# Side-chain requirements of a nanobody against a DUF6265 protein

The target is a DUF6265 domain-containing protein from the Telluria group, and the sequence used may represent only one domain of it.

Target sequence: MRKQFLCGLVLASAGAIAHEAPIDKLTWLAGCWSHTGAEKGSVEMWTLPAGGTMLGVARTVKNGKTVEWEHTMIRETEPGIWAYVAKPSRQLEAAFPIKSIGEGEVIFENPQHDFPQRIIYKRDGADGIKARIEGVSKGKEKAFDYPMQRTQCPNGG

Starting nanobody: QWQLVESGGGLVQAGGSLRLSCTASGFSYSDYQMAWYRQTAGNEREWVAFILPDGYTGYAKSVKGRFTISRDNAKNTVYLQMNSLKPEDTAVYYCATVYVDDGAKIKLHWGQGTPVTVSS

Predicted structure:
């Protein structure tokens, strides 16, 4: 949503003013994504923004079995405060406030987290995204990239 | 120890302007989202505006177009420029920053507040 000023043009539309929710800039993340090189059945899925939230889920399949899964929500955790809140299958829930949001990129950061401290999603053309986790672990800078391509959602319809 | 100190509040006539400042100390201010909230007597604090570390801003509907949040990372200071003030903007204004407690709980660290009175 963009702020608008319409000089001399009367679009008498109540609610035409730009929405201030950062997740409205993340529509490019919505859909279903396969990780490059991952076994069939592995998927990351994001809903479109609605109700102040974006819902995410990821599943990793190896040797025919789910080995990891994660539930995620990008949401307003306090009025005016937006964060990536993730619950991985084998770890405690962790929260990462938005650090930056731009054209085709979002960065979430928790400087107090062990690893990662930053989670980055970046658009890679019309049909690609790259997720990246990065930070300092045991005094060393580390980063991991997860390129993904848009795929058909695994639904029953 | 994290501290946020607001200043610049006072008495102003309706239609006037006021600029609030919030100076941060004790943490790496430039890495954190900053926000302004306000509170009238007997009510919960109301969100007013936020600014992300990269300068992205958002505003409550009631103040959009009249208020502007900005930050000067070199001075560890966030500002709230309030224009076209109305009597209903009368409140104590609080600066806040966000942190994560125990890895999962998002919490707000508050300043002491600066009172603003807009007379008709």
């Amino acid at each position: 949503m963009r702020k608008q000023f319409l000089c001399g043009l009367v679009l008498a539309s109540a609610g035409a003013i730009a929405h201030e929710a950062p997740i409205d800039k993340l529509t490019w993340l919505a859909g279903c994504w396969s990780h490059t090189g991952a076994e069939k059945g592995s998927v990351e899925m994001w809903t479109l923004p609605a109700g102040g939230t974006m819902l995410g889920v990821a599943r990793t399949v190896k040797n025919g079995k789910t080995v990891e899964w994660e539930h995620t929500m990008i949401r307003e955790t306090e009025p005016g405060i937006w964060a990536y809140v993730a619950k991985p299958s084998r770890q405690l829930e962790a929260a990462f406030p938005i650090k930056s949001i731009g054209e085709g990129e979002v960065i979430f950061e928790n400087p107090q987290h062990d690893f990662p401290q930053r989670i980055i999603y970046k658009r890679d053309g019309a049909d690609g995204i790259k997720a990246r986790i990065e930070g300092v672990s045991k005094g060393k800078e580390k980063a991991f990239d997860y390129p993904m391509q848009r795929t058909q959602c695994p639904n029953g319809g | 120890q994290w501290q946020l100190v607001e200043s610049g509040g006072g008495l102003v006539q309706a239609g006037g302007s006021l600029r609030l400042s919030c100076t941060a100390s004790g943490f790496s201010y430039s890495d954190y989202q900053m926000a302004w909230y306000r509170q009238t007597a007997g009510n919960e604090r109301e969100w007013v505006a936020f600014i992300l570390p990269d300068g992205y801003t958002g505003y409550a509907k009631s103040v959009k177009g009249r208020f502007t949040i900005s930050r000067d990372n070199a001075k560890n200071t966030v500002y709230l420029q309030m224009n076209s003030l109305k009597p209903e903007d009368t409140a104590v204004y609080y600066c806040a920053t966000v942190y994560v407690d125990d890895g999962a709980k998002i919490k707000l660290h508050w300043g002491q507040g600066t009172p603003v009175t807009v007379s008709s």

The site centres on two stretches of the target: T77 to A83, which includes the P79–G80 loop, and A95 to G102, which is mostly strand. It is flanked by E20 to K25 and by N110 to H113. Numbering is sequential along each chain and follows no antibody scheme. All structures and outcomes here are computed predictions, and real binding may differ. Each trial modifies the running best, initially the starting nanobody.

## Trial 1: P to D at position 53 and T to S at position 57

The takeaway for these two CDR2 mutations is that predicted binding deteriorates. Binder P53 rests against target K99, and aspartate keeps that contact while adding a salt bridge and a backbone hydrogen bond. Binder position 57 loses a marginal contact with target E20, and binder Q33 shifts its hydrogen bonding from the backbone of target G80 to that of W82 and I98. The added bonds do not explain the decline, though losing proline's rigidity may offset them. Neither mutation is kept.

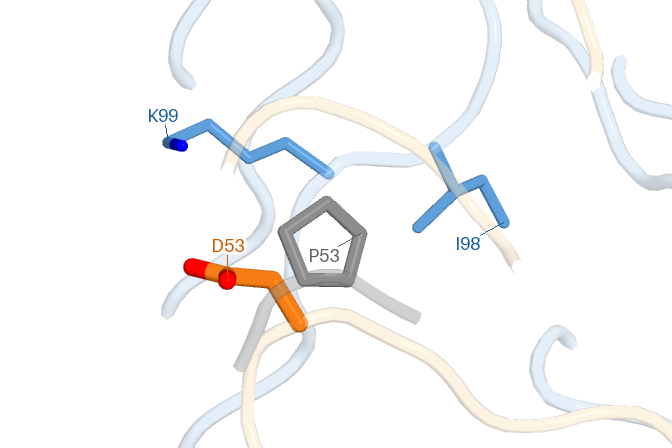
P to D at position 53, with the old side chain in gray, the new one in orange, and target I98 and K99 in blue. Throughout, dashed lines are the polar contacts of just the one model drawn; the text counts only contacts that most of the models share.

## Trial 2: Q to I at position 33 and G to S at position 58

Given these mutations, the model expects greatly diminished binding. Binder Q33, in CDR1, hydrogen-bonds to the backbone of target G80. Isoleucine lies against target I81 instead, and its side chain cannot form such a bond. Binder position 58, in CDR2, only grazes target E20 before and after. Depriving a backbone group of its polar partner is a plausible cost, although the pairing prevents firm attribution. Both mutations are dropped.

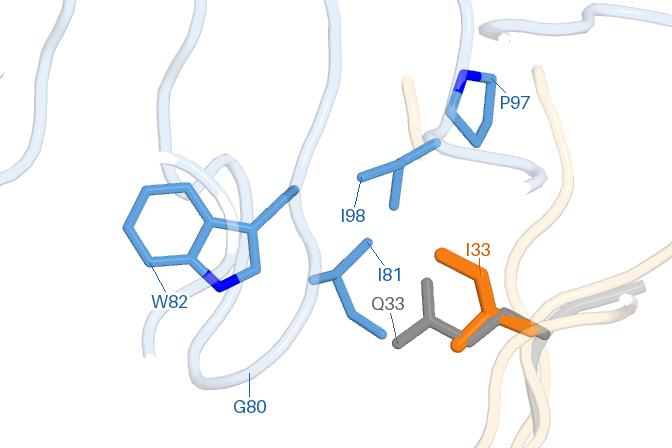
Q to I at position 33, with target G80, I81, W82, P97 and I98.

## Trial 3: T to N at position 57

The binder is modified through this single CDR2 mutation, and its predicted affinity holds roughly steady. Threonine's faint contact with target E20 disappears, and binder Q33 again exchanges target G80 for W82 and I98. Binder D31 also approaches the like-charged target E109. Position 57 appears to contribute little directly, and the running best stays as it is.

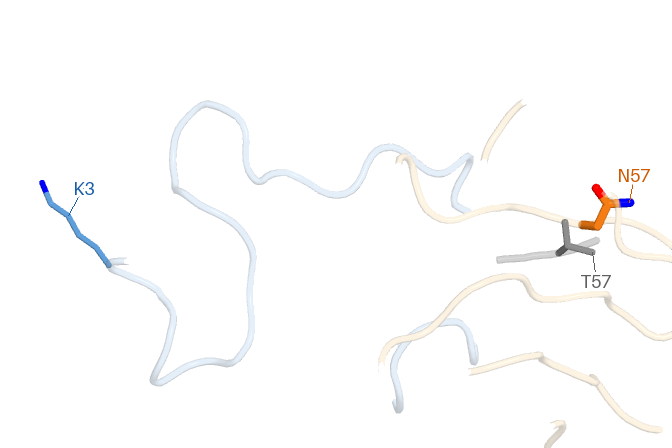
T to N at position 57, with target K3.

## Trial 4: V to H at position 100

For this CDR3 mutation, the prediction is that binding deteriorates. Binder V100 sits against target P97 and N110, and histidine retains both while reaching Q112. The contacts alone do not account for the loss, but a larger, more polar ring may be harder to bury beside proline than a compact aliphatic group. Valine is retained.

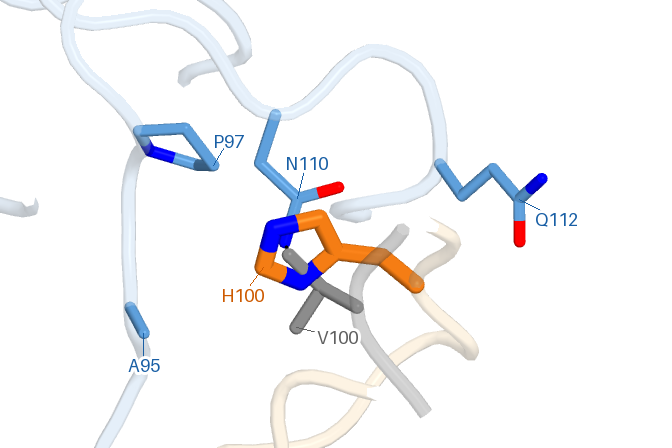
V to H at position 100, with target A95, P97, N110 and Q112.

## Trial 5: G to S at position 103

Given serine at this CDR3 position, the model expects improved binding. Binder G103 forms a backbone hydrogen bond with target A95, whereas serine has no lasting target contact. Its neighbours rearrange: the binder's A104 backbone bonds to target N110, binder V100 reaches target Q112, and binder I106 leaves target T77 and meets I81. Binder L108 loses target E78. Because serine is less flexible than glycine, it may act indirectly by reshaping the loop. This variant becomes the running best.

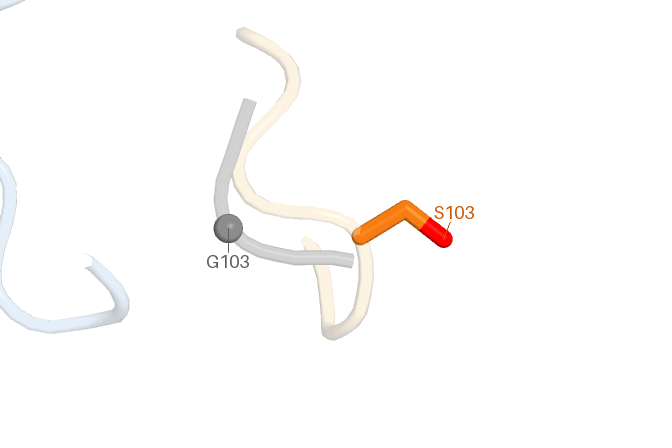
G to S at position 103, with the old binder laid onto the new pose and no target residue near enough to draw.

## Trial 6: F to I at position 50 and I to N at position 106

With the binder modified at these two positions, predicted affinity falls sharply. In the running best, F50 of CDR2 contacts target P22, G80 and W82, while I106 of CDR3 covers target I81 and P97. The variant cannot be placed reliably on the target, so its contacts are unknown. Removing an aromatic ring and introducing an amide probably leaves these largely nonpolar patches poorly matched. Neither mutation is carried forward.

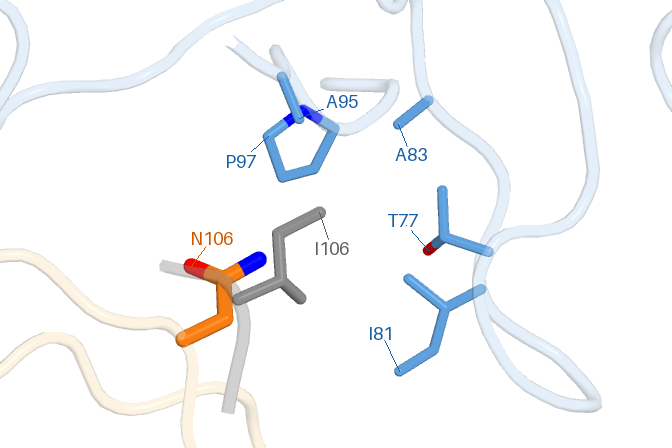
I to N at position 106, with the variant laid onto the earlier design's pose beside target T77, I81, A83, A95 and P97.

## Trial 7: Y to R at positions 56 and 59

The takeaway for this CDR2 pair is that modelled binding deteriorates severely. Binder Y56 lies against target P22, K25 and I101, but arginine merely skims I101 and G102. Binder position 59 stays at the fringe of target H19 and E20, while binder K61 gains contact with H19. A flexible cation is probably a poor replacement for a flat ring, particularly near the positive target K25, although position 56 is not tested alone. Both tyrosines stay.

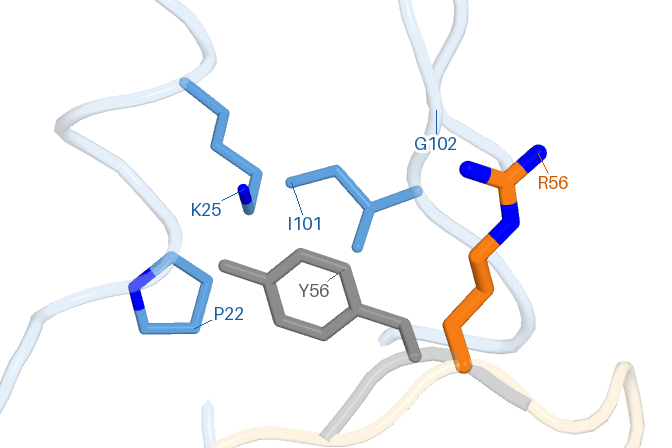
Y to R at position 56, with target P22, K25, I101 and G102.

## Trial 8: F to V at position 50 and I to V at position 106

Given these smaller side chains, the model expects diminished binding. Binder V50 only brushes target G80 and I81, losing the ring's reach to P22 and W82. Binder V106 meets target T77 in place of I81 and P97. Neighbouring contacts also shift, and binder A104 loses its bond to target N110. Both positions remain hydrophobic, which suggests that size and shape matter at one or both. The running best is unchanged.

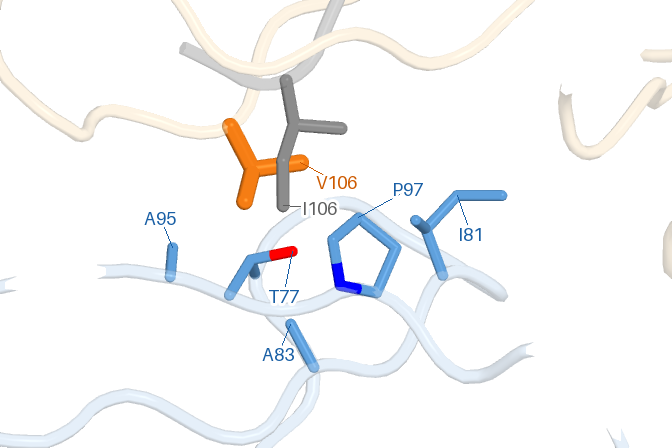
I to V at position 106, with target T77, I81, A83, A95 and P97.

## Trial 9: D to N at position 54

This mutation removes a negative charge from CDR2, and predicted affinity holds about steady. Like aspartate, asparagine rests against target S100 and hydrogen-bonds to the backbone of target I101. The similarly shaped side chains seem interchangeable in this background, and the running best keeps D54.

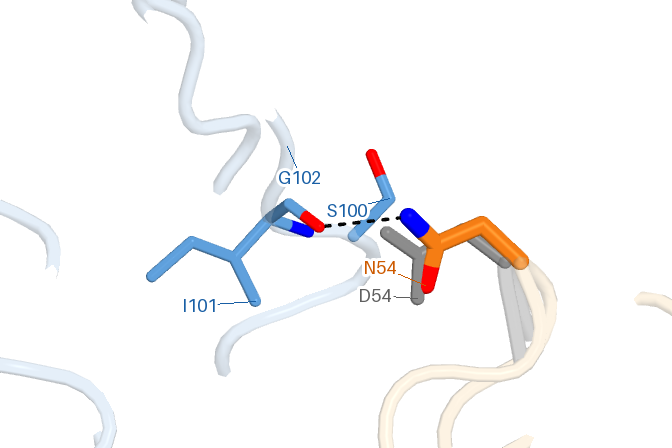
D to N at position 54, with the old binder laid onto the new pose beside target S100, I101 and G102.

## Trial 10: M to Q at position 34 and G to S at position 58

For this pair, the prediction is that binding improves. Binder position 34, in CDR1, has no persistent target contact as either residue. In CDR2, G58 also has none, but serine hydrogen-bonds to the backbone of target E20. Meanwhile, binder F50 loses contact with target P22. A small hydroxyl-bearing residue plausibly suits this edge of the site, but an indirect contribution from binder Q34 cannot be excluded. Both mutations enter the running best.

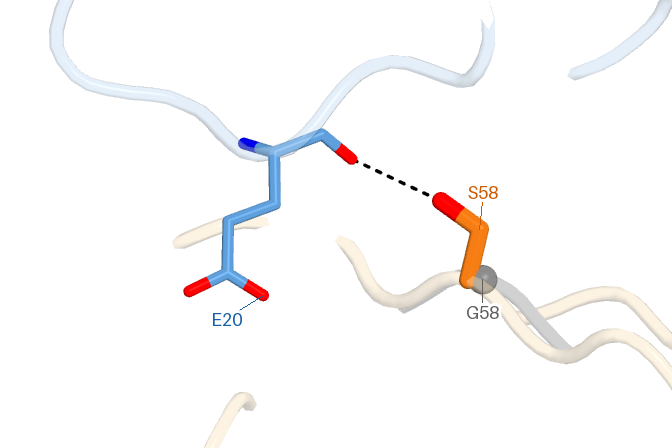
G to S at position 58, with target E20.

## Trial 11: L to N at position 52 and I to T at position 106

Given these two polar replacements, the model expects much weaker binding. Beforehand, binder L52 in CDR2 lies against target I98 and S100, and binder I106 against target I81, A95 and P97. No dependable binding arrangement emerges for the variant. Shorter, polar side chains would probably cover these surfaces less well and cost more to strip of water, though their separate effects are unresolved. Neither is kept.

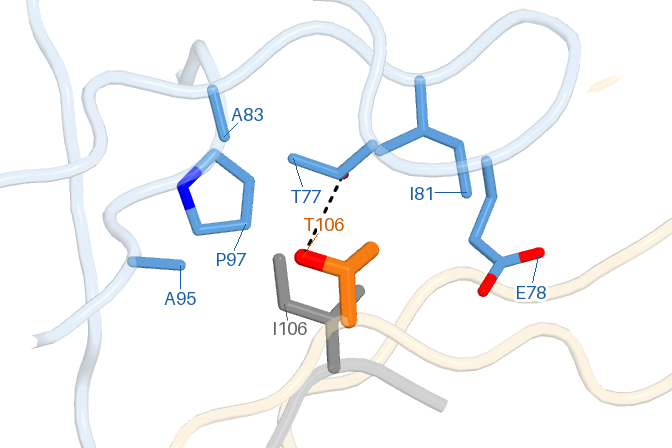
I to T at position 106, with target T77, E78, I81, A83, A95 and P97.

## Trial 12: D to N at position 54

The binder, now carrying Q34 and S58, is modified through the same mutation as in trial 9, and its predicted affinity rises. Asparagine preserves the contact with target S100 and the bond to the I101 backbone, and now also hydrogen-bonds to S100. Binder L52 additionally reaches target K99. An amide can both donate and accept hydrogen bonds, and the contrast with trial 9 suggests that its benefit depends on how the surrounding sequence positions CDR2. N54 joins the running best.

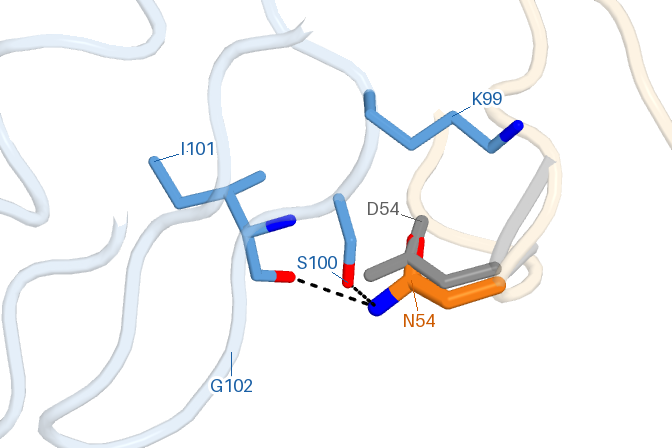
D to N at position 54, with target K99, S100, I101 and G102.

## Trial 13: L to V at position 52 and D to T at position 102

The takeaway for these mutations is that computed binding deteriorates. Binder L52 spans target I98, K99 and S100, whereas valine reaches only K99. Binder position 102, in CDR3, remains in glancing contact with target Q112, and binder F50 regains target P22. Valine's shorter reach is the likelier cause, although it is not isolated. Both mutations are dropped.

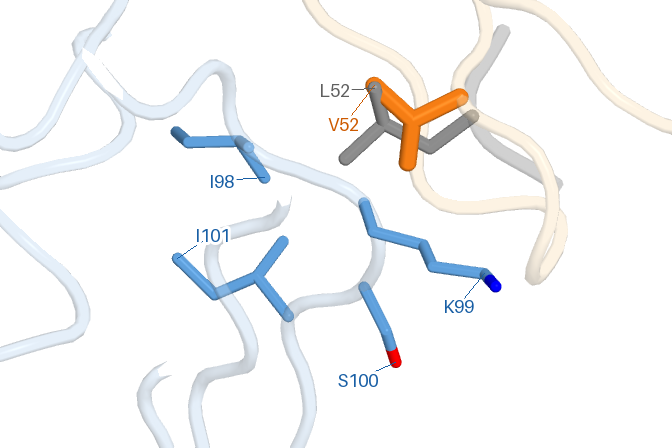
L to V at position 52, with target I98, K99, S100 and I101.

## Trial 14: S to G at position 103

Given this return to the starting residue, the model expects essentially unaltered binding. Neither serine nor glycine contacts the target consistently here, so the earlier bond to target A95 does not return. The advantage of serine in trial 5 therefore appears to depend on the rest of the sequence. The running best keeps S103.

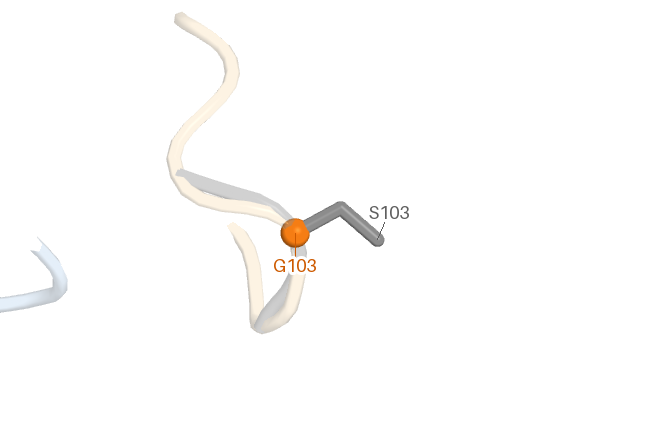
S to G at position 103, with no target residue near enough to draw.

## Trial 15: N to W at position 54 and I to A at position 106

With the binder modified through this pair, predicted affinity falls steeply. Binder N54 bonds to target S100 and I101, and binder I106 rests on target I81 and P97, but the variant's placement is too uncertain to assign new contacts. Tryptophan may crowd a site suited to a small polar group, while alanine may leave the hydrophobic patch uncovered. Neither mutation is adopted.

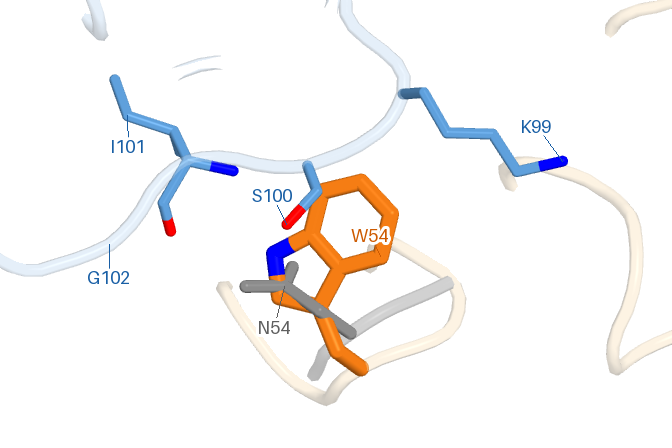
N to W at position 54, with the variant laid onto the earlier design's pose beside target K99, S100, I101 and G102.

## The resulting design and its interface

The overall best is the variant from trial 12, which combines M to Q at position 34, D to N at position 54, and G to S at positions 58 and 103. It is predicted to bind far better than the starting nanobody, and its interface is modelled with confidence.

Final nanobody: QWQLVESGGGLVQAGGSLRLSCTASGFSYSDYQQAWYRQTAGNEREWVAFILPNGYTSYAKSVKGRFTISRDNAKNTVYLQMNSLKPEDTAVYYCATVYVDDSAKIKLHWGQGTPVTVSS

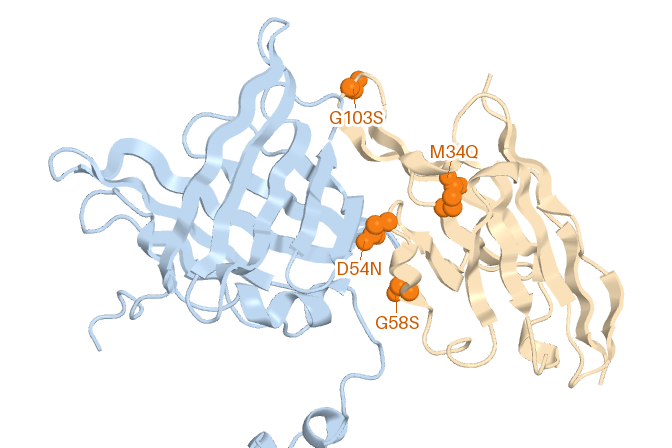
The whole final complex, with the target in pale blue, the binder in pale orange, and side chains that differ from the start as orange spheres.

The predictions favor a binder that covers the target's nonpolar surfaces with side chains of sufficient reach. In CDR3, aliphatic V98, I106 and L108 gather around target I81, while binder V100 and I106 cover target P97. In CDR2, aromatic F50 meets target G80 and W82, binder L52 spans target I98 to S100, and the ring of binder Y56 lies against target P22, K25 and I101. Framework W47 covers the target's P79–G80 loop.

Around these contacts, the favored design places polar groups against the target backbone: binder Q33 at target G80, binder Y37 at target P79, and binder N54 at target I101, with a further bond to S100. The binder's A104 backbone bonds to target N110, and its K64 forms a salt bridge with target E20. Binder Q34 and S58 are supported only as a pair, and the serine's bond to E20 is not among the final design's steady contacts. The benefits of binder N54 and S103 depend on the background.

The predictions disfavor histidine at binder position 100, as well as variants that shrink positions 50, 52 and 106 or make the latter two polar. Variants replacing binder Q33, P53 or Y56, or placing tryptophan at position 54, also fare worse. Apart from the histidine, these cautions come from paired mutations, so they apply most securely to the combinations tried.